Mutating a nanobody against a Bacillota nucleotidyltransferase domain-containing protein

Target, a nucleotidyltransferase domain-containing protein from Bacillota: MDRTALLETVRRIALEHVRGTDVRVYLFGSWARGEERRSSDIDIGLWSSRPLSREWIASLRERFEESTVPRRVDVVDLTRVDPAFVQRVLKEGIQWSDSEIASKPPSGR

Starting nanobody, numbered sequentially rather than by an antibody scheme: QLQLVESGGGLVQAGGSMRLSCAASRNPETIITGWHRQAPGKQRELVAKILGKWTFLADSVKGRFTISRDNTKNTVYLQMNSLKVEDTAVYYCAAIELGVLGQYWGQGTQVTVSS

Predicted starting complex, target first:
């Protein structure tokens, strides 16, 4: 599975999981920077104005495990990590949406 | 507050079929809804989950059970085919709402499979 097909599969699964909610999905880390190695985990971050259920996030991880994605997908709850880390993800990450054009950090939420 | 009410349980012969229903007090489309079961003397175990069009089934029931949702009735169904005595348990509907910590649980419905 090439890079484009791999990332699109991960993107589709994540967006389907959060459909109808206010959750924002970010690709970050080496895959967002184009610096990934063959074995690099794919890092995605979830951001919401409300606390995210641990069971909800666990179900997304299960969904990735069932998929054809041949990489570990690391799902990070951005509502529960250090604010400095969140700012890096919001600044440097790629926000995924139904549009391929989401590229700017969201306003300060 | 989300309320879940199970129905459809009862007595059935091995090899038979039964459909369980879980009526939710709100639209379950954005809520992960599923079924767990607890046999006497055993721990409660996950059977199936549904979110939107995504479904998950435990290995022990794959090929025999299916899970579906009717949003017009706010109801999730567990169709159980080729039932076995070991499927005997109390079946609980459960739901996970994104912004709520913990899970919602129904009161349970007994399924008894006789040989």

All structures and binding changes here come from a model's prediction of each variant's interface, not from measurement.

Variant 1. Looking at Lys49Ile/Leu101Phe today. In CDR2, Lys49 hydrogen-bonds to target Ser59 and forms a salt bridge with Glu62; in CDR3, Leu101 grazes target Leu52, Ser53 and Arg80. Predicted call: binding falls far below the start, which remains the running best. The model cannot place the binder reliably. Losing the lysine's polar bonds is a plausible cause, but the two mutations are not separated.

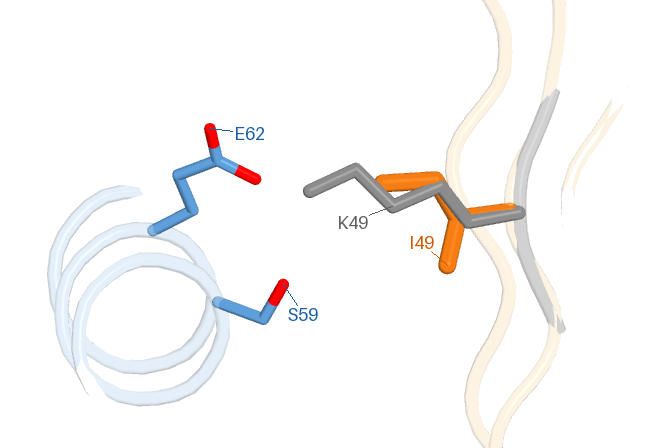
Lys49Ile overlaid on the earlier pose, with the old side chain gray, the new one orange, and target Ser59 and Glu62 blue. Only one of the repeated predictions is pictured each time, with dashes for its possible hydrogen bonds; the text counts only contacts that most of the models share.

Variant 2. Leu101Glu alone replaces the leucine lying loosely against target Leu52, Ser53 and Arg80. After this mutation, predicted affinity is higher, and the variant becomes the running best. Glu101 forms a salt bridge with target Arg80, rests against Arg54 and hydrogen-bonds to its backbone. These gains apparently outweigh the like charge of nearby target Glu55 and some lost packing by binder Leu51, Trp54 and Phe56.

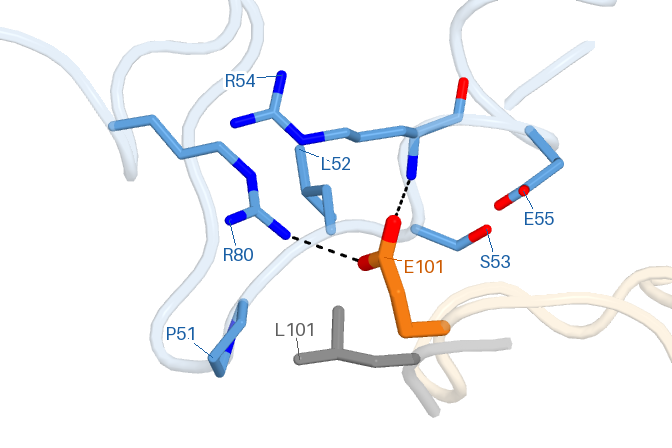
Leu101Glu with target Arg54, Glu55 and Arg80.

Variant 3. Trp54Leu changes a CDR2 residue that lies against target His17 and Arg63 and hydrogen-bonds to Glu66. When it is applied, contact with the target is expected to weaken sharply, so it is dropped. No dependable pose emerges. Leucine is hydrophobic but has neither the broad ring nor the NH donor of tryptophan, and either could matter.

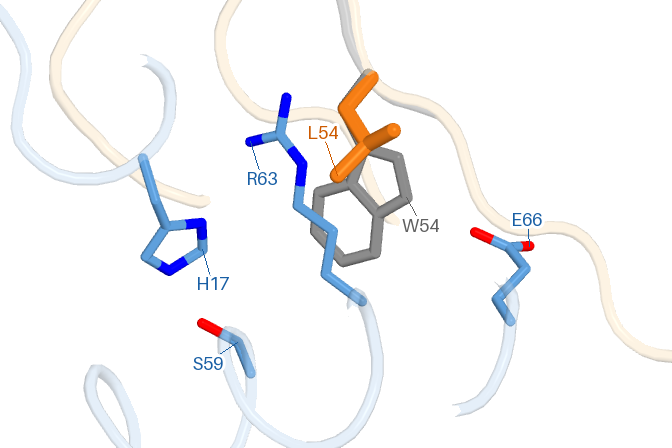
Trp54Leu overlaid on the earlier pose, with target His17, Arg63 and Glu66.

Variant 4. Val100Leu lengthens a CDR3 residue whose backbone hydrogen-bonds to target Ser53. Note on this mutation: it weakens predicted affinity and is not kept. Leu100 only brushes Ser53, and binder Glu101 loses its bond to the backbone of target Arg54. The larger side chain may shift the loop.

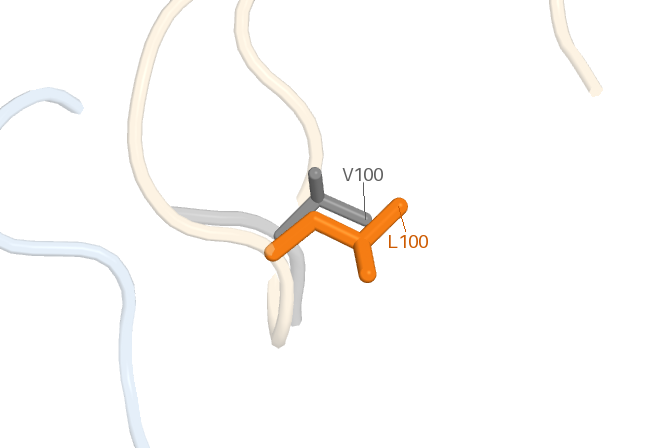
Val100Leu, with no target residue near enough to be drawn.

Variant 5. Lys49Pro removes the lysine paired with target Glu62. It makes modelled binding far weaker, and the running best stands. The binder has no well-defined placement. Proline cannot form the salt bridge and may also distort the strand; as with isoleucine in variant 1, the missing positive charge is a likely factor.

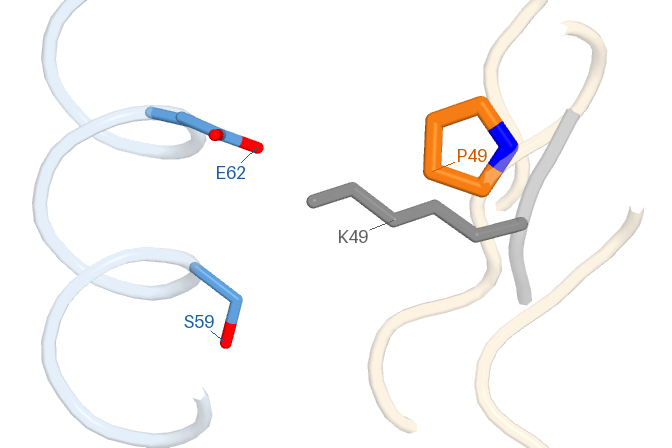
Lys49Pro overlaid on the earlier pose, with target Ser59 and Glu62.

Variant 6. Leu98Ser shrinks a CDR3 residue that contacts target Thr21, Val23, Leu52 and Trp56 and shares a backbone-to-backbone hydrogen bond with Ser53. If it is made, the binder is predicted to bind better, so it joins Leu101Glu in the running best. Ser98 keeps the backbone bond and the Trp56 contact but gives up the other three. The contacts do not explain the gain; perhaps a small residue lets the loop settle more easily.

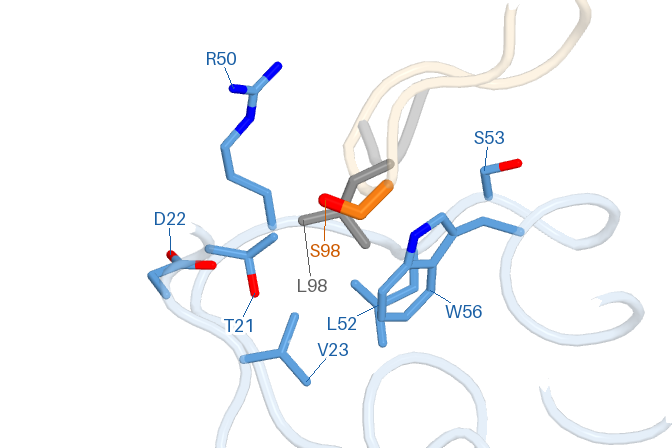
Leu98Ser with target Thr21, Val23, Leu52, Ser53 and Trp56.

Variant 7. Today's pair is Trp54Val/Gly99Arg. Trp54 leans on target Arg63 and hydrogen-bonds to Glu66, while Gly99 in CDR3 skims target Arg50 and Pro51. Predicted call: greatly reduced binding, and neither is kept. The model settles on no clear complex. Losing tryptophan could suffice, given variant 3, though an arginine near target Arg50 might add repulsion.

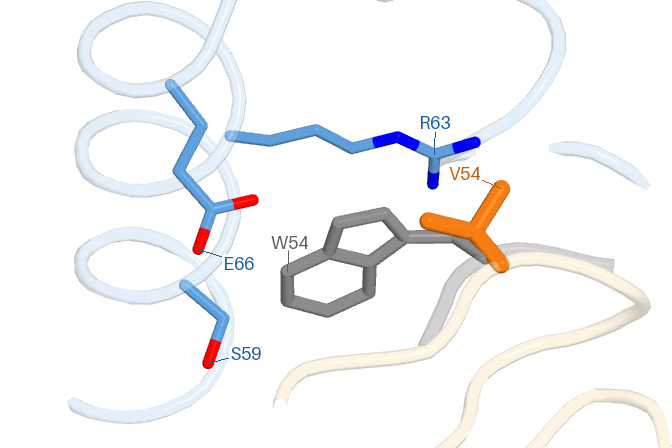
Trp54Val overlaid on the earlier pose, with target Ser59, Arg63 and Glu66.

Variant 8. Glu97Gln/Ser98Thr alters two CDR3 neighbors. Glu97 hardly reaches target Ser53 and Trp56, whereas Ser98 bonds to the backbone of the first and touches the second. After these mutations, computed affinity is much lower, and both are dropped. The new residues make the same contacts, leaving the loss unexplained. Either the removed charge or threonine's branching might affect the loop's shape.

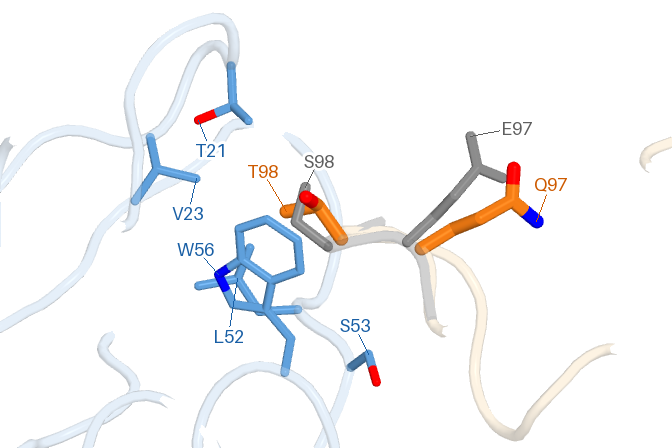
Glu97Gln/Ser98Thr with target Leu52, Ser53 and Trp56.

Variant 9. Leu51Ser replaces the CDR2 leucine that sits against target His17. When it is applied, modelled contact with the target weakens greatly, so leucine stays. There is no trustworthy pose to inspect. Serine is probably too short and polar to cover the histidine ring, even though the same substitution is favored at binder position 98.

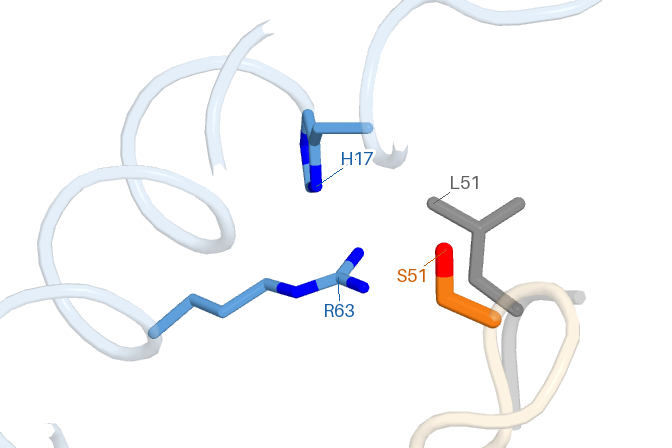
Leu51Ser overlaid on the earlier pose, with target His17 and Arg63.

Variant 10. Ile32Met changes the CDR1 residue nestled against target Trp56. Note re Ile32Met: it severely weakens predicted affinity and is set aside. Met32 leaves Trp56 and only grazes target His17 and Ser59, while binder Lys49 loses its hydrogen bond to Ser59. A compact, branched side chain seems to fit this ring better than a long, flexible one.

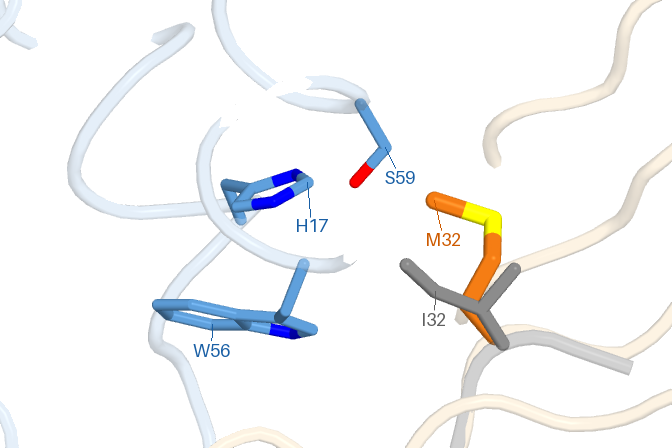
Ile32Met with target His17, Trp56 and Ser59.

Variant 11. Ile96Gln puts an amide where CDR3 presses against target Glu55 and Trp56. It makes predicted binding much weaker, leaving the running best unchanged. Gln96 still touches Glu55 and gains a hydrogen bond to target Ser59, but loses Trp56. The new bond apparently cannot replace nonpolar contact with that ring.

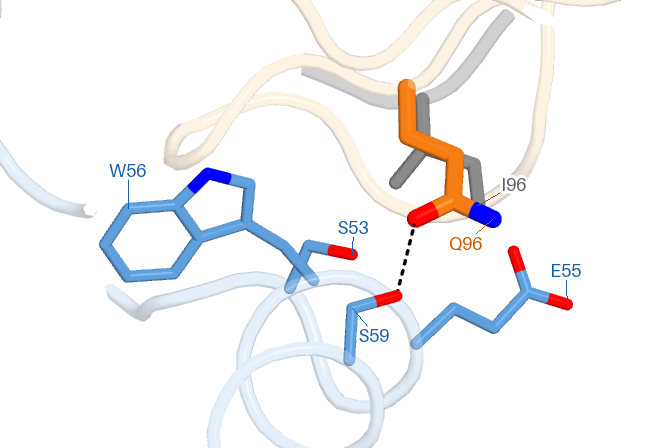
Ile96Gln with target Glu55, Trp56 and Ser59.

Variant 12. Trp54Arg/Val100Leu replaces the tryptophan engaging target Arg63 and Glu66, and a valine now only just touching target Ser53. If both are made, the binder is expected to bind far worse, so neither carries forward. Its placement is uncertain. Arginine could in principle pair with Glu66, but might be repelled by Arg63. Val100Leu is unfavorable alone in variant 4, so both mutations may contribute.

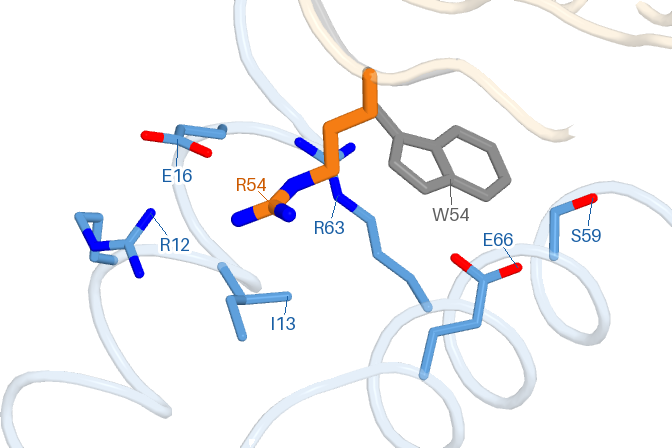
Trp54Arg overlaid on the earlier pose, with target Glu16, Arg63 and Glu66.

Variant 13. Looking at Phe56Leu/Ile96Val today. Phe56 in CDR2 contacts target Glu62 and Glu66, and Ile96 contacts target Glu55 and Trp56. Predicted call: enhanced binding, and both enter the running best. Leu56 retains Glu62, Val96 retains both partners, and binder Trp54 now also packs against Glu66. The smaller leucine may leave room for Trp54, while valine, unlike glutamine, preserves nonpolar contact with target Trp56. Neither mutation can be credited alone.

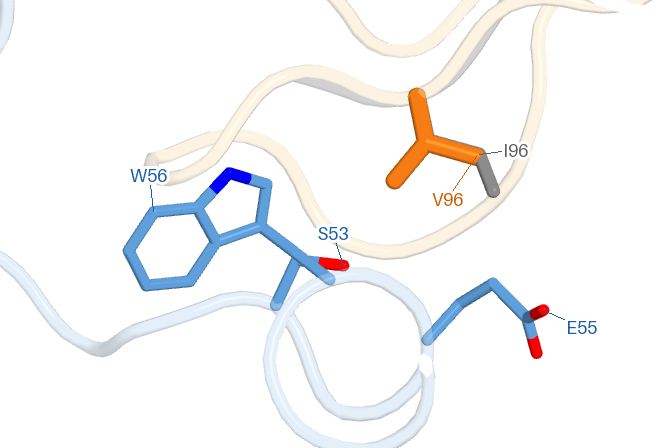
Ile96Val with target Ser53, Glu55 and Trp56.

Variant 14. Gly99Asn/Glu101Asp changes the glycine skimming target Arg50 and Pro51, and the glutamate that now forms salt bridges with target Arg54 and Arg80. After these mutations, predicted affinity is about the same, and the running best stands. Asn99 hydrogen-bonds to target Ser48, Arg50 and the backbone of Arg50 and Pro51. Asp101 keeps both salt bridges and the bond to the Arg54 backbone, but no longer packs against that residue; binder Trp54 also loses its packing with target Glu66. Gains and losses may cancel.

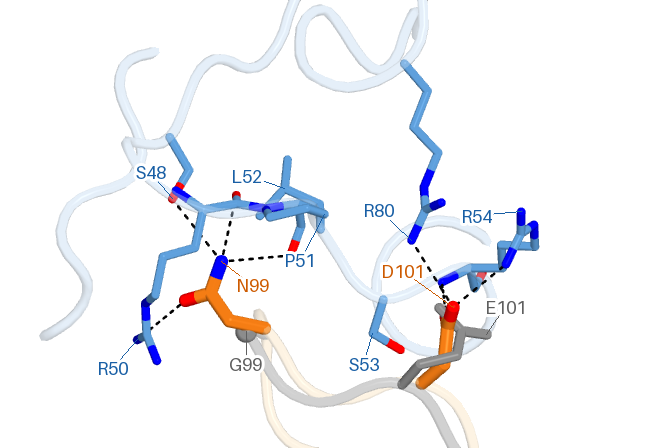
Gly99Asn/Glu101Asp with target Ser48, Arg50, Pro51, Arg54 and Arg80.

Variant 15. Ile32Gln/Trp54Val replaces the isoleucine on target Trp56 and the tryptophan on target Arg63 and Glu66. When the pair is applied, contact with the target is predicted to weaken drastically, and it is discarded. No reliable binding geometry results. Other substitutions at each position fare badly alone, so both patches may be disrupted here.

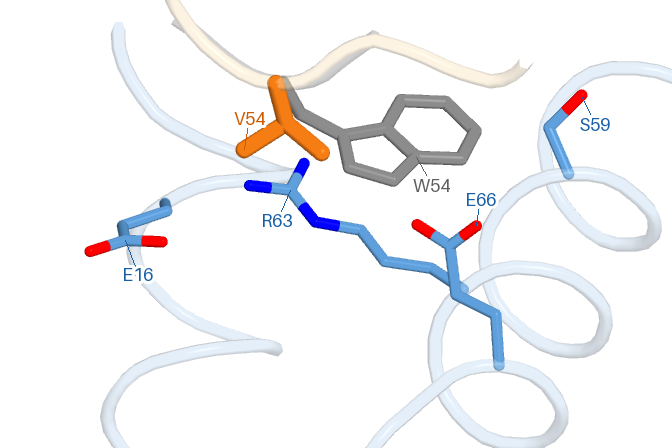
Trp54Val overlaid on the earlier pose, with target Glu16, Arg63 and Glu66.

Variant 16. Trp54Asp puts a short acid in place of the ring that lies on target Arg63 and Glu66 and hydrogen-bonds to the latter. Note on this mutation: it greatly weakens computed affinity and is not kept. The model finds no convincing pose. Aspartate may repel Glu66, but the explanation that fits all four replacements tried here is loss of the indole.

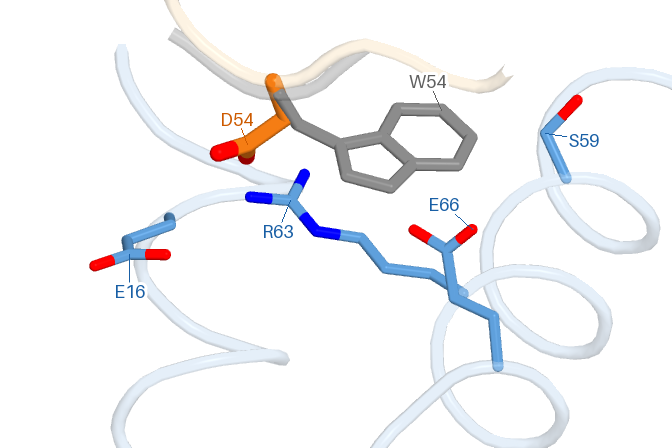
Trp54Asp overlaid on the earlier pose, with target Ser59, Arg63 and Glu66.

The overall best is variant 13, carrying Phe56Leu/Ile96Val/Leu98Ser/Leu101Glu. Its interface is confidently modelled, and it is predicted to bind far better than the start.

Final sequence: QLQLVESGGGLVQAGGSMRLSCAASRNPETIITGWHRQAPGKQRELVAKILGKWTLLADSVKGRFTISRDNTKNTVYLQMNSLKVEDTAVYYCAAVESGVEGQYWGQGTQVTVSS

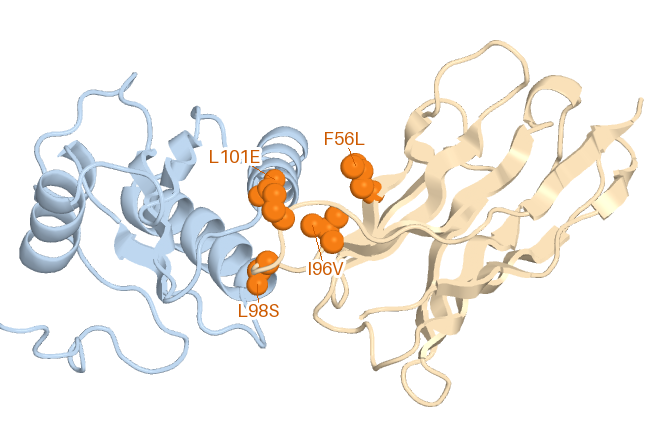
The final complex, with the target pale blue, the binder pale orange, and side chains that differ from the start as orange spheres.

Against this target, the predictions favor compact, branched nonpolar side chains around its Trp56: isoleucine at binder position 32 and valine or isoleucine at 96. In CDR2 they favor Lys49 for target Ser59 and Glu62, Leu51 for target His17, and Trp54 for target Arg63 and Glu66. Leucine serves at binder position 56, at least alongside Val96. Binder Glu29 and Thr30 meet target Arg19 and Gly20, respectively, but neither is tested by mutation.

Further along CDR3, the predictions favor a small serine at 98 that keeps the backbone bond to target Ser53, valine over leucine at 100, and an acid at 101 facing target Arg54 and Arg80. They argue against replacing binder Trp54 or Lys49, shrinking Leu51 to serine, introducing Glu97Gln/Ser98Thr together, or putting long, flexible side chains at 32 or 96. Extra hydrogen bonds bring no predicted gain in variants 11 and 14, where they come with lost packing.